Side-chain swaps in a nanobody against a cyclic nucleotide-binding domain

The target was a cyclic nucleotide-binding domain-containing protein from unclassified Elusimicrobiota.

Target sequence: MAIKPTLKNLFFDKEFEEKVKFLQNIPIFEGLNKGALGKITGIIYSKKYAADEIIFEEGKVGKALFIVSSGEVAIHKATGENDSKILAKLGPGSFFGEMALLEELPRSATAKTTQETTLFLIYKVKFDWFMERDPRVGLKVIFNLAKVLSARLRETSEFFAKTL

Starting nanobody, numbered sequentially along the chain: QVQLVESGGGSVQPGESLRLSCQASGRDSSFIIMAWYRQAPGKQRELVARISRSGITKYGDSAWGRFTISRDNTRNTVYLQMTSLNVEDTAVYYCNGMGPLRDMPWLIDEYWGRGTQVTVSS

Predicted starting complex, target first:
């Protein structure tokens, strides 16, 4: 008898379990059980980037949320024709571009890798489809996103109040 | 893309007044805070005045009692009215704008103009 399918299934099962464990720690997935996270993995696209590779460009319409699985992403803002400044560096567990799930507005900065990086992507189209097919899990994700945005708004408001 | 353009600088005599303007243009040029800074030769850049979108102001020590900052949010313009100018006010005056990124509003962006020269001499 030839091939043991369990070895190949063990690789897929292990990869799935590792992805679920990683996602459990992402704020927009807080409080989701393993079953719900499993459904979320069904709408996640994984992509590898080389160092210094552009993820998206300032001025282009955003269509996806990004989660850093490994590596590092720098957020660049143009300061001239050939110059830019770095506003932030984002490591594993960070997410960015989340406004693309809510709005269809141009990106206000360029995202670029600083090293070999793996990102998880959630496209707006897939997210909207998921919300229609599993609104209970979708509601939890949206509520968590709203809580993150609320906290970020508070921090930004406090920054400007303190800076003045 | 975003530009801050100062105007209204020039040479004046002690005791005279001068009004600086700075117009912001481009996408994402609606700043939460706009400000004037200045830098005299051999000195560090220092705050002259800040103003929020709602009109709340803060003045640096150099501006105390003599300078007034204001803004016109519909024109994306900030002004600095300077009175009772003296030789120590001679400097390059820089416009500054700060605001959150639109699609990543937890990141703060900051822009500077090229500056306008103010010279006070008799």
């Amino acid at each position: 008898m030839a091939i043991k399918p369990t070895l190949k299934n063990l690789f897929f099962d292990k990869e799935f379990e590792e992805k679920v464990k990683f996602l459990q720690n992402i704020p927009i997935f807080e409080g989701l059980n393993k079953g719900a996270l499993g459904k979320i993995t069904g709408i996640i696209y994984s992509k590898k980037y080389a160092a210094d590779e552009i993820i998206f460009e300032e001025g282009k319409v955003g269509k996806a949320l990004f989660i850093v699985s490994s590596g590092e992403v720098a957020i660049h803002k143009a300061t001239g024709e050939n110059d830019s400044k770095i506003l932030a560096k984002l490591g594993p567990g960070s997410f960015f571009g989340e406004m693309a799930l809510l709005e269809e507005l141009p990106r206000s900065a360029t995202a670029k890798t600083t090293q070999e990086t793996t990102l998880f992507l959630i496209y707006k189209v897939k997210f909207d489809w998921f919300m229609e097919r599993d609104p209970r899990v979708g509601l939890k994700v949206i509520f968590n996103l709203a809580k993150v945005l609320s906290a970020r708004l508070r921090e930004t408001s406090e920054f400007f109040a303190k800076t003045l | 893309q975003v530009q801050l353009v100062e105007s209204g600088g020039g040479s004046v005599q002690p005791g005279e007044s001068l009004r600086l303007s700075c117009q912001a243009s481009g996408r994402d040029s609606s700043f939460i805070i706009m400000a004037w800074y200045r830098q005299a030769p051999g000195k560090q850049r220092e705050l002259v005045a800040r103003i929020s979108r709602s009109g709340i102001t803060k003045y640096g020590d150099s501006a105390w009692g003599r300078f007034t900052i204001s803004r016109d949010n519909t024109r994306n313009t900030v002004y600095l009215q300077m009175t009772s100018l003296n030789v120590e006010d001679t400097a390059v005056y820089y416009c500054n704008g700060m605001g959150p990124l639109r699609d990543m509003p937890w990141l703060i962006d900051e822009y500077w103009g090229r500056g306008t020269q103010v010279t006070v001499s008799s």

All structures and binding effects described here are model predictions, and experiments might show otherwise.

Variant 1. Modeling suggested that, upon the R27N swap, the binder roughly retained its affinity for the target. In CDR1, R27 had only grazed the target's loop residue P106, and the shorter, neutral asparagine found no lasting partner. Neither the reach nor the charge of arginine appeared necessary. The starting design remained the parent, the best design so far and the basis for the next swap.

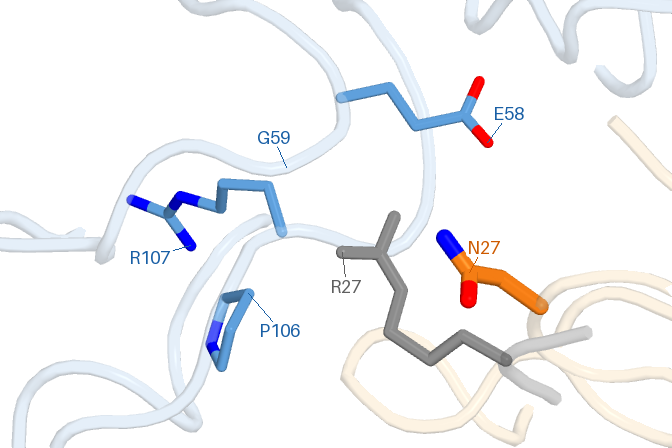
R27N near target E58, G59, P106 and R107, with the old side chain in gray, the new one in orange and target residues in blue. These views use one predicted model apiece and draw its polar contacts as dashes; only those that persist from model to model count as bonds in the text.

Variant 2. I33F/W106D was predicted to make the nanobody a far looser binder than the parent. In CDR1, I33 had rested against target F160, T163 and L164, while W106 in CDR3 lay against target R152. The variant could not be placed reliably on the target, so its contacts were unknown. Trading a broad indole for a small carboxylate may have removed important packing, but either swap could have contributed.

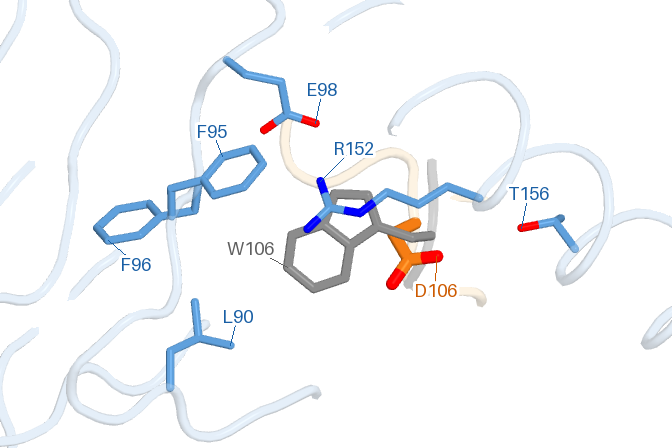
W106D, with the variant laid onto the parent's pose, among target L90, F95, F96, E98, R152 and T156.

Variant 3. Predicted binding of the target after I51V remained comparable to the parent's. Isoleucine and valine at this CDR2 position both made only glancing contact with target L164, which probably explained why removing one carbon mattered little. A hydrogen bond appeared between binder Y111 and target K77 without evident benefit, and the swap was not kept.

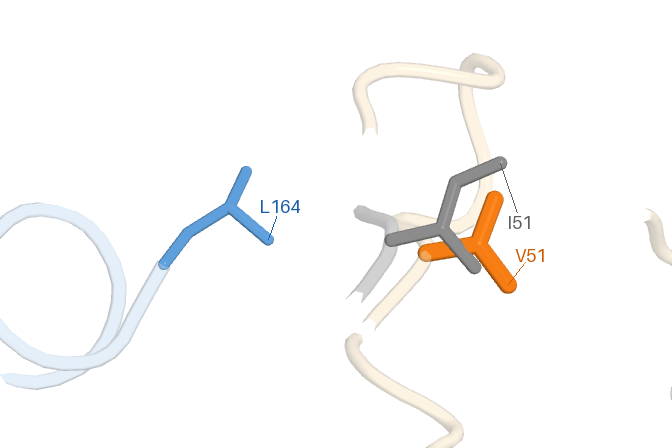
I51V beside target L164.

Variant 4. The M98W swap seemed to hurt modeled binding. The flexible CDR3 methionine had fitted against F159 and T163 on a target helix, whereas tryptophan leaned on target F160 instead. New contacts elsewhere, including a hydrogen bond from binder D28 to target S108, did not compensate. The rigid ring probably could not follow the surface that methionine had covered.

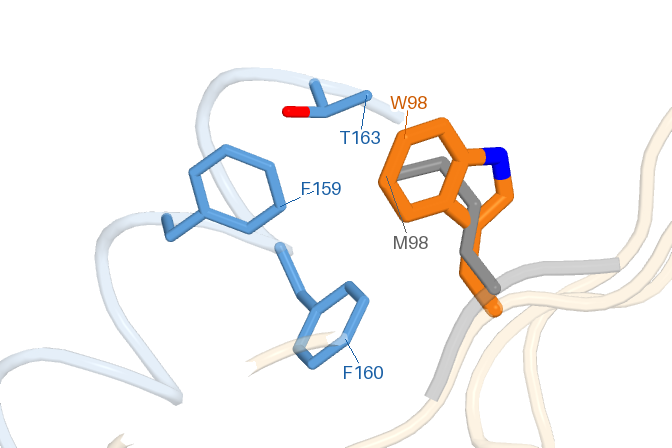
M98W with target F159, F160 and T163.

Variant 5. Judged against the parent, R27F conferred essentially no change in predicted binding and was set aside. Like asparagine before it, phenylalanine gave up the faint contact with target P106 and established no other. Charged, polar and aromatic residues had now fared alike, suggesting that this CDR1 position lay outside the working interface.

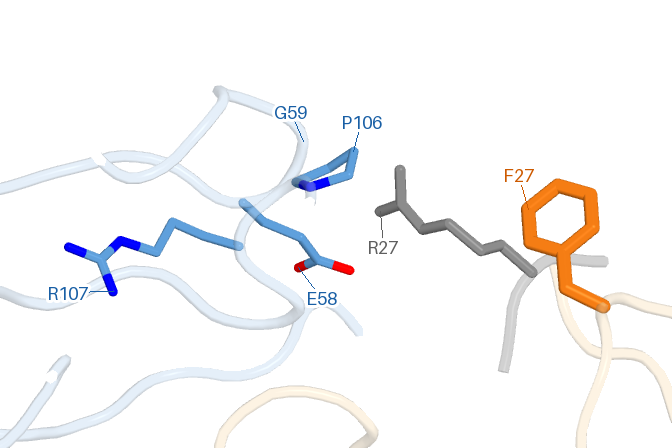
R27F near target E58, G59, P106 and R107.

Variant 6. Modeling suggested that, with I32L/I33F in CDR1, the binder lost affinity. Both new side chains still met target F160, and F33 kept target L164 but lost the isoleucine's contact with target T163. Binder R50 also lost its hydrogen bond to the T163 backbone, and binder I56 parted from L164, although binder K58 gained a hydrogen bond to that residue's backbone. The bulkier ring may have unsettled this patch, but its effect was not separated from that of I32L.

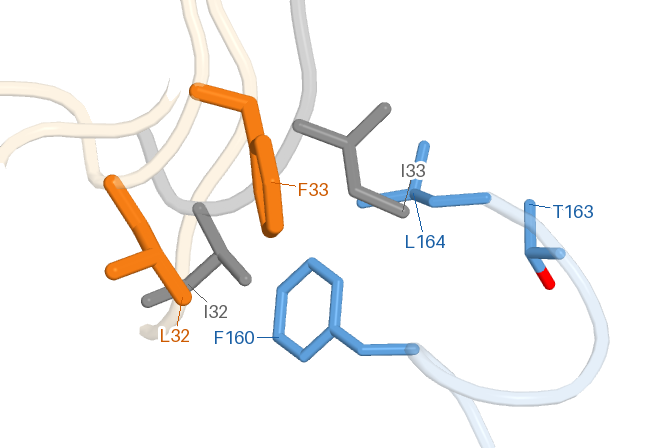
I32L/I33F with target F160, T163 and L164.

Variant 7. R27P/R50N made the binder, by prediction, neither tighter nor looser, and the parent was retained. Proline in CDR1 had no stable target contact. In CDR2, R50 had lain along target T163 and L164 and hydrogen-bonded to the T163 backbone, whereas asparagine only skimmed them. That bond therefore appeared dispensable, at least alongside R27P.

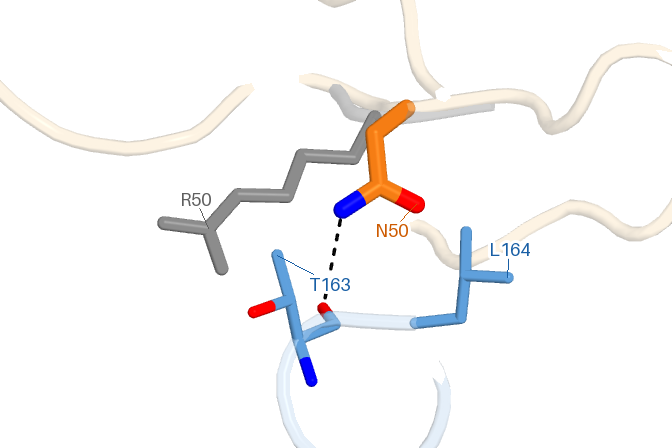
R50N beside target T163 and L164.

Variant 8. Computed binding after I32F/I108L deteriorated. F32 in CDR1 still touched target F160, L108 in CDR3 still touched target F159 and F160, and binder M98 gained a contact with F160. These contacts did not explain the decline, and neither swap could be singled out.

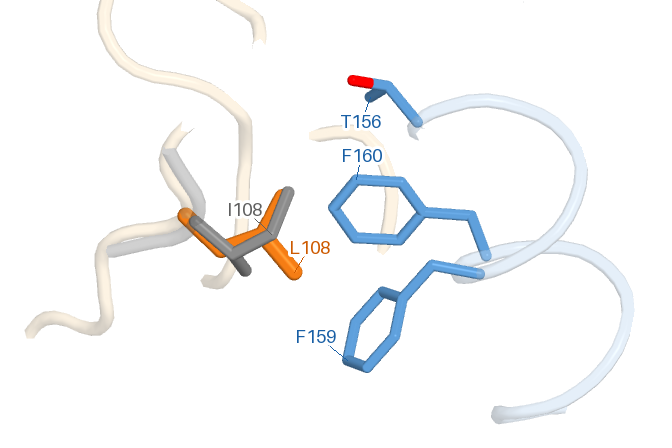
I108L with target T156, F159 and F160.

Variant 9. The I33F/P105G pair seemed to harm predicted binding. This time F33 kept all of the isoleucine's partners, and glycine in CDR3 preserved the backbone hydrogen bond from position 105 to target T156. With no contact lost, the cause was unclear. Glycine may have made the loop more costly to order, or phenylalanine may have suited position 33 poorly, since every variant carrying it had fallen behind.

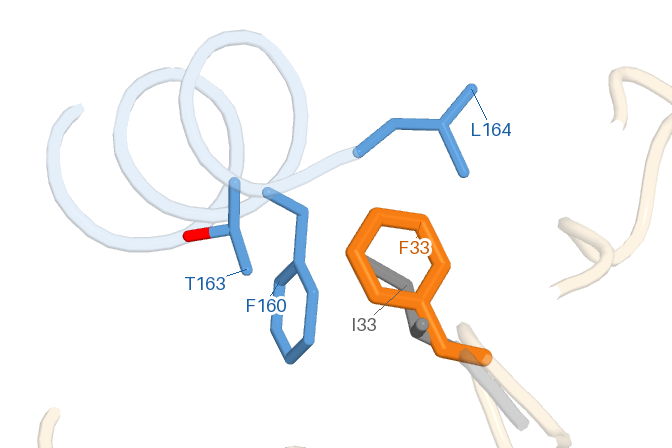
I33F with target F160, T163 and L164.

Variant 10. Judged against the parent, I32N/M98A conferred diminished binding in the model. N32 still reached target F160, but offered a polar amide to a nonpolar ring. A98 lost methionine's contacts with target F159 and T163 and only brushed F160. Thinner hydrophobic cover of the helix was a plausible cause, although each swap's share was unknown.

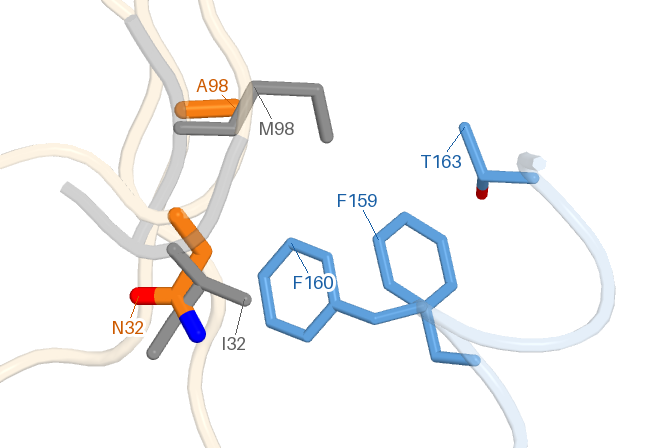
I32N/M98A with target F159, F160 and T163.

Variant 11. Modeling suggested that, upon G99T/P105F in CDR3, the binder gained affinity. Threonine, like glycine, scarcely reached target F160. F105 kept the backbone hydrogen bond to target T156 and added packing against the target's helical residues M99, L149, R152 and L153. Filling this largely nonpolar site probably outweighed the packing lost by binder D103 and Y111, though threonine could also have influenced the loop's shape. This variant became the parent.

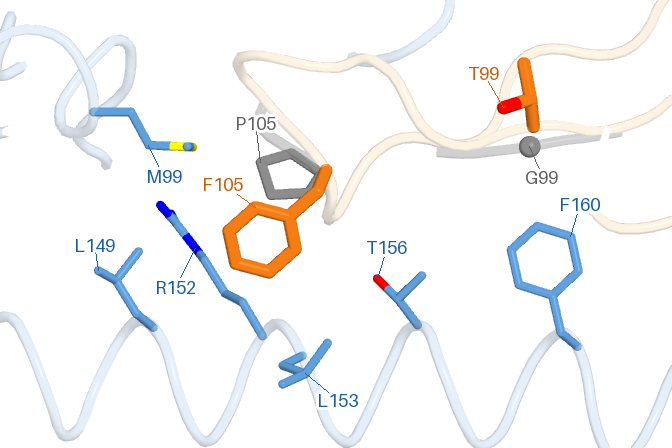
G99T/P105F among target M99, L149, R152, L153, T156 and F160.

Variant 12. L107K was expected to make the nanobody a looser binder than its new parent. The CDR3 leucine had covered I75 and A88 on the target's strands, and lysine retained only A88. Nearby contacts shifted too: binder D103 lost a salt bridge with target R107, and binder M104 left target F56. A charged side chain apparently suited this nonpolar surface poorly, despite some new contacts along the loop.

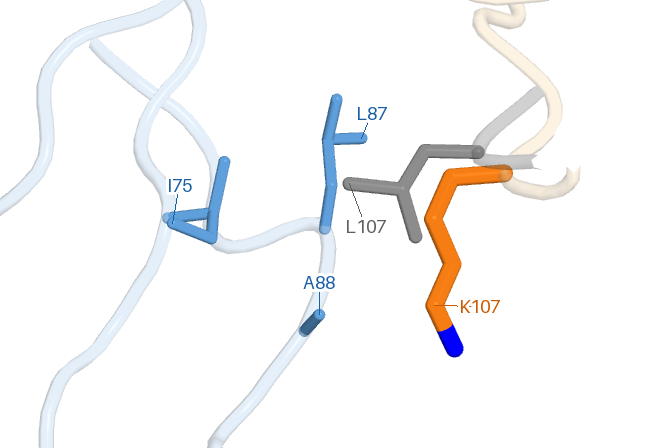
L107K with target I75, L87 and A88.

Variant 13. Predicted binding after I33L/L107I improved, and both swaps passed into the parent. L33 in CDR1 preserved the contacts with target F160, T163 and L164. I107 in CDR3 kept target I75 and A88 and added target L87, which binder D109 now touched as well. Each swap merely moved a side-chain branch, so a better fit seemed the likely cause, although neither was tested alone.

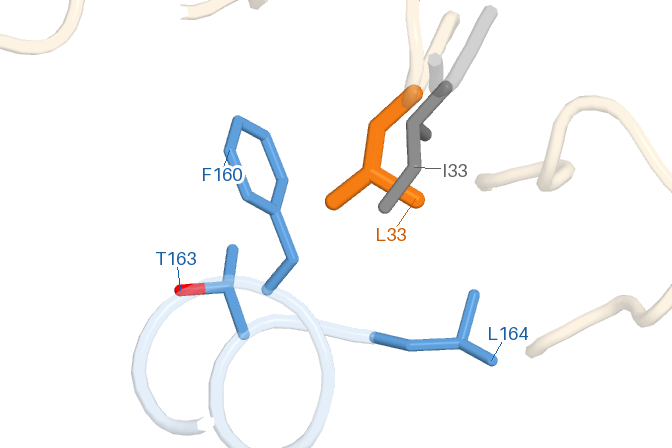
I33L with target F160, T163 and L164.

Variant 14. The T99E/W106E pair in CDR3 seemed to hurt modeled binding severely. In the current parent, W106 lay against target L90, F96 and R152 and hydrogen-bonded to target E98. Glutamate kept only R152, forming a salt bridge with it but also approaching the like charge of target E155. Binder E99 found no steady partner, and binder F105 lost target M99. The ion pair was probably a poor substitute for the indole's packing, though T99E may have added to the cost.

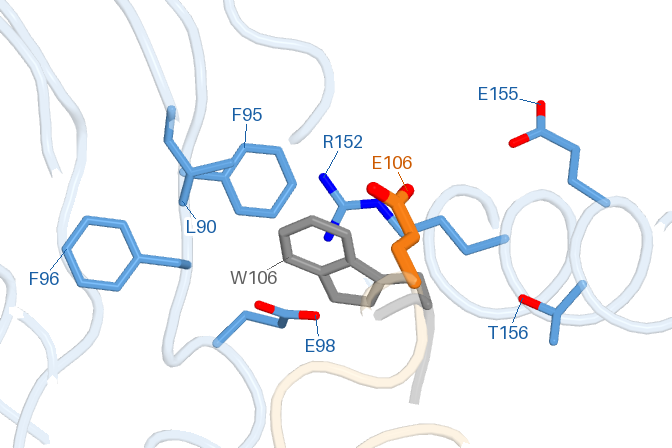
W106E among target L90, F96, E98, R152 and E155.

Variant 15. Judged against the parent, F105Y conferred no appreciable change in computed binding. Tyrosine reproduced the contacts of the CDR3 phenylalanine and added a hydrogen bond to the backbone of target L149. That bond may only have repaid the cost of stripping water from the hydroxyl. Phenylalanine was retained.

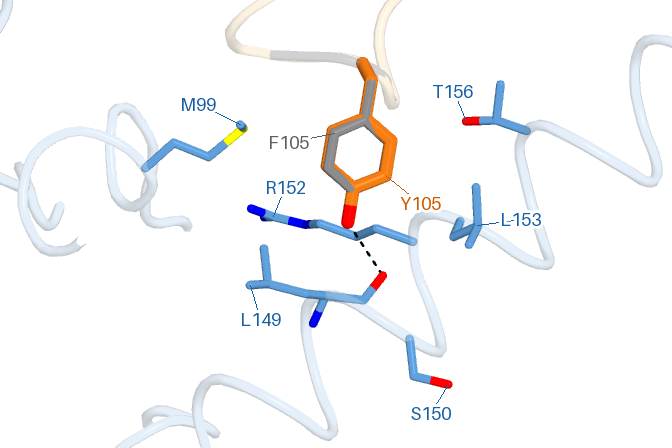
F105Y among target M99, L149, S150, R152, L153 and T156.

Variant 16. Modeling suggested that, with S52W/L101Q, the binder suffered a large loss of affinity. The small S52 in CDR2 had sat against target L164, whereas tryptophan only grazed target F160. Binder L33 and R50 also lost L164, and L33 lost target T163. In CDR3, Q101 kept leucine's contacts with target L87 and S108 and added a hydrogen bond to S108. The pattern suggested that tryptophan's bulk disrupted packing at the helix end, without excluding a cost from glutamine.

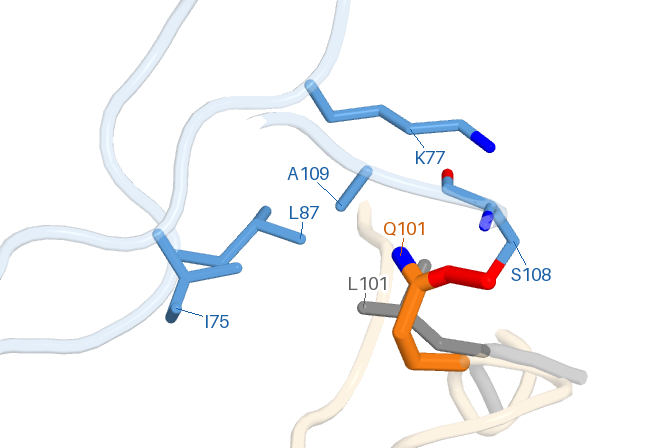
L101Q among target I75, K77, L87, S108 and A109.

Variant 17. M98Q/E110K in CDR3 was predicted to make the nanobody a much looser binder. Glutamine replaced methionine's packing against target F159 with only faint contact at F159 and F160. K110 preserved the backbone hydrogen bond to target K85, but placed a positive residue near that lysine. Lost nonpolar contact and less favorable electrostatics could both have contributed.

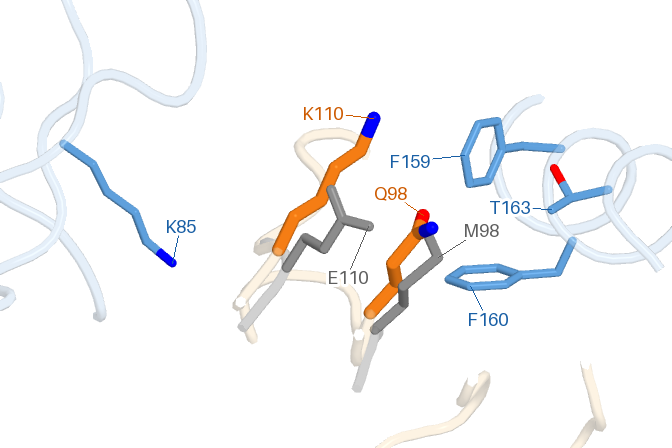
M98Q/E110K with target K85, F159, F160 and T163.

Variant 18. Modeled binding after K58N improved, and the swap was kept. The CDR2 lysine had rested against target L164; asparagine maintained that contact and added a hydrogen bond to its backbone. The shorter amide probably presented a donor at a suitable distance while leaving the surrounding packing intact.

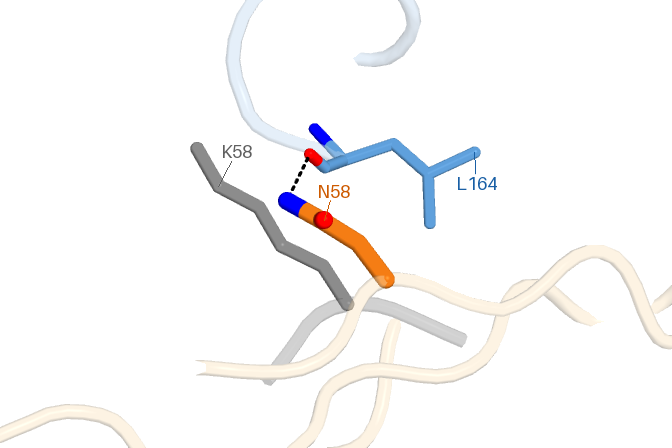
K58N beside target L164.

The best design overall carried I33L/K58N/G99T/P105F/L107I and was predicted to bind far better than the starting nanobody.

Final sequence: QVQLVESGGGSVQPGESLRLSCQASGRDSSFILMAWYRQAPGKQRELVARISRSGITNYGDSAWGRFTISRDNTRNTVYLQMTSLNVEDTAVYYCNGMTPLRDMFWIIDEYWGRGTQVTVSS

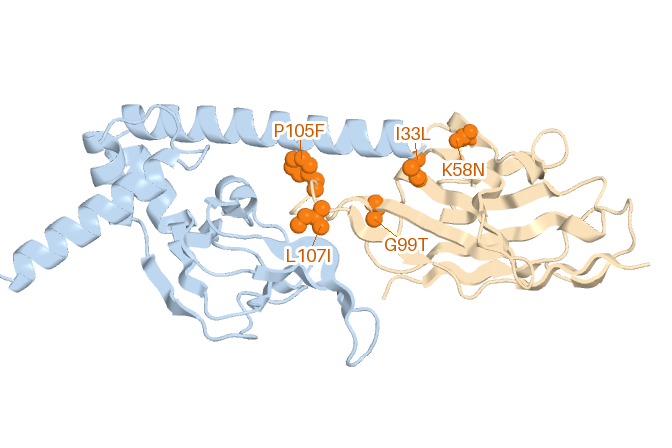
The whole final complex, with the target in pale blue, the binder in pale orange and side chains that differ from the start as orange spheres.

The predictions favored a binder whose CDR3 supplied well-fitted nonpolar side chains. These were phenylalanine or tyrosine at 105 against target M99, L149, R152 and L153, tryptophan at 106 against target F96, E98 and R152, and an aliphatic residue at 107, where isoleucine spanned target I75, L87 and A88. Around them, binder D103 and D109 paired with target R107 and K85, although neither aspartate was varied.

Along the target's F159, F160, T163 and L164, the favored binder had aliphatic residues at 32, 33 and 108, methionine at 98, a small residue at 52 and asparagine at 58 to meet the backbone. Binder positions 27, 50 and 51 tolerated the swaps tried.

The predictions argued against tryptophan at binder position 98 and lysine at 107. From paired swaps, and so less certainly, they also disfavored aromatic bulk at 32, 33 or 52, small or polar residues at 98, acids at 106 and charge reversal at 110. An added hydrogen bond or salt bridge did not by itself ensure better predicted binding; the favored designs also preserved the main nonpolar packing.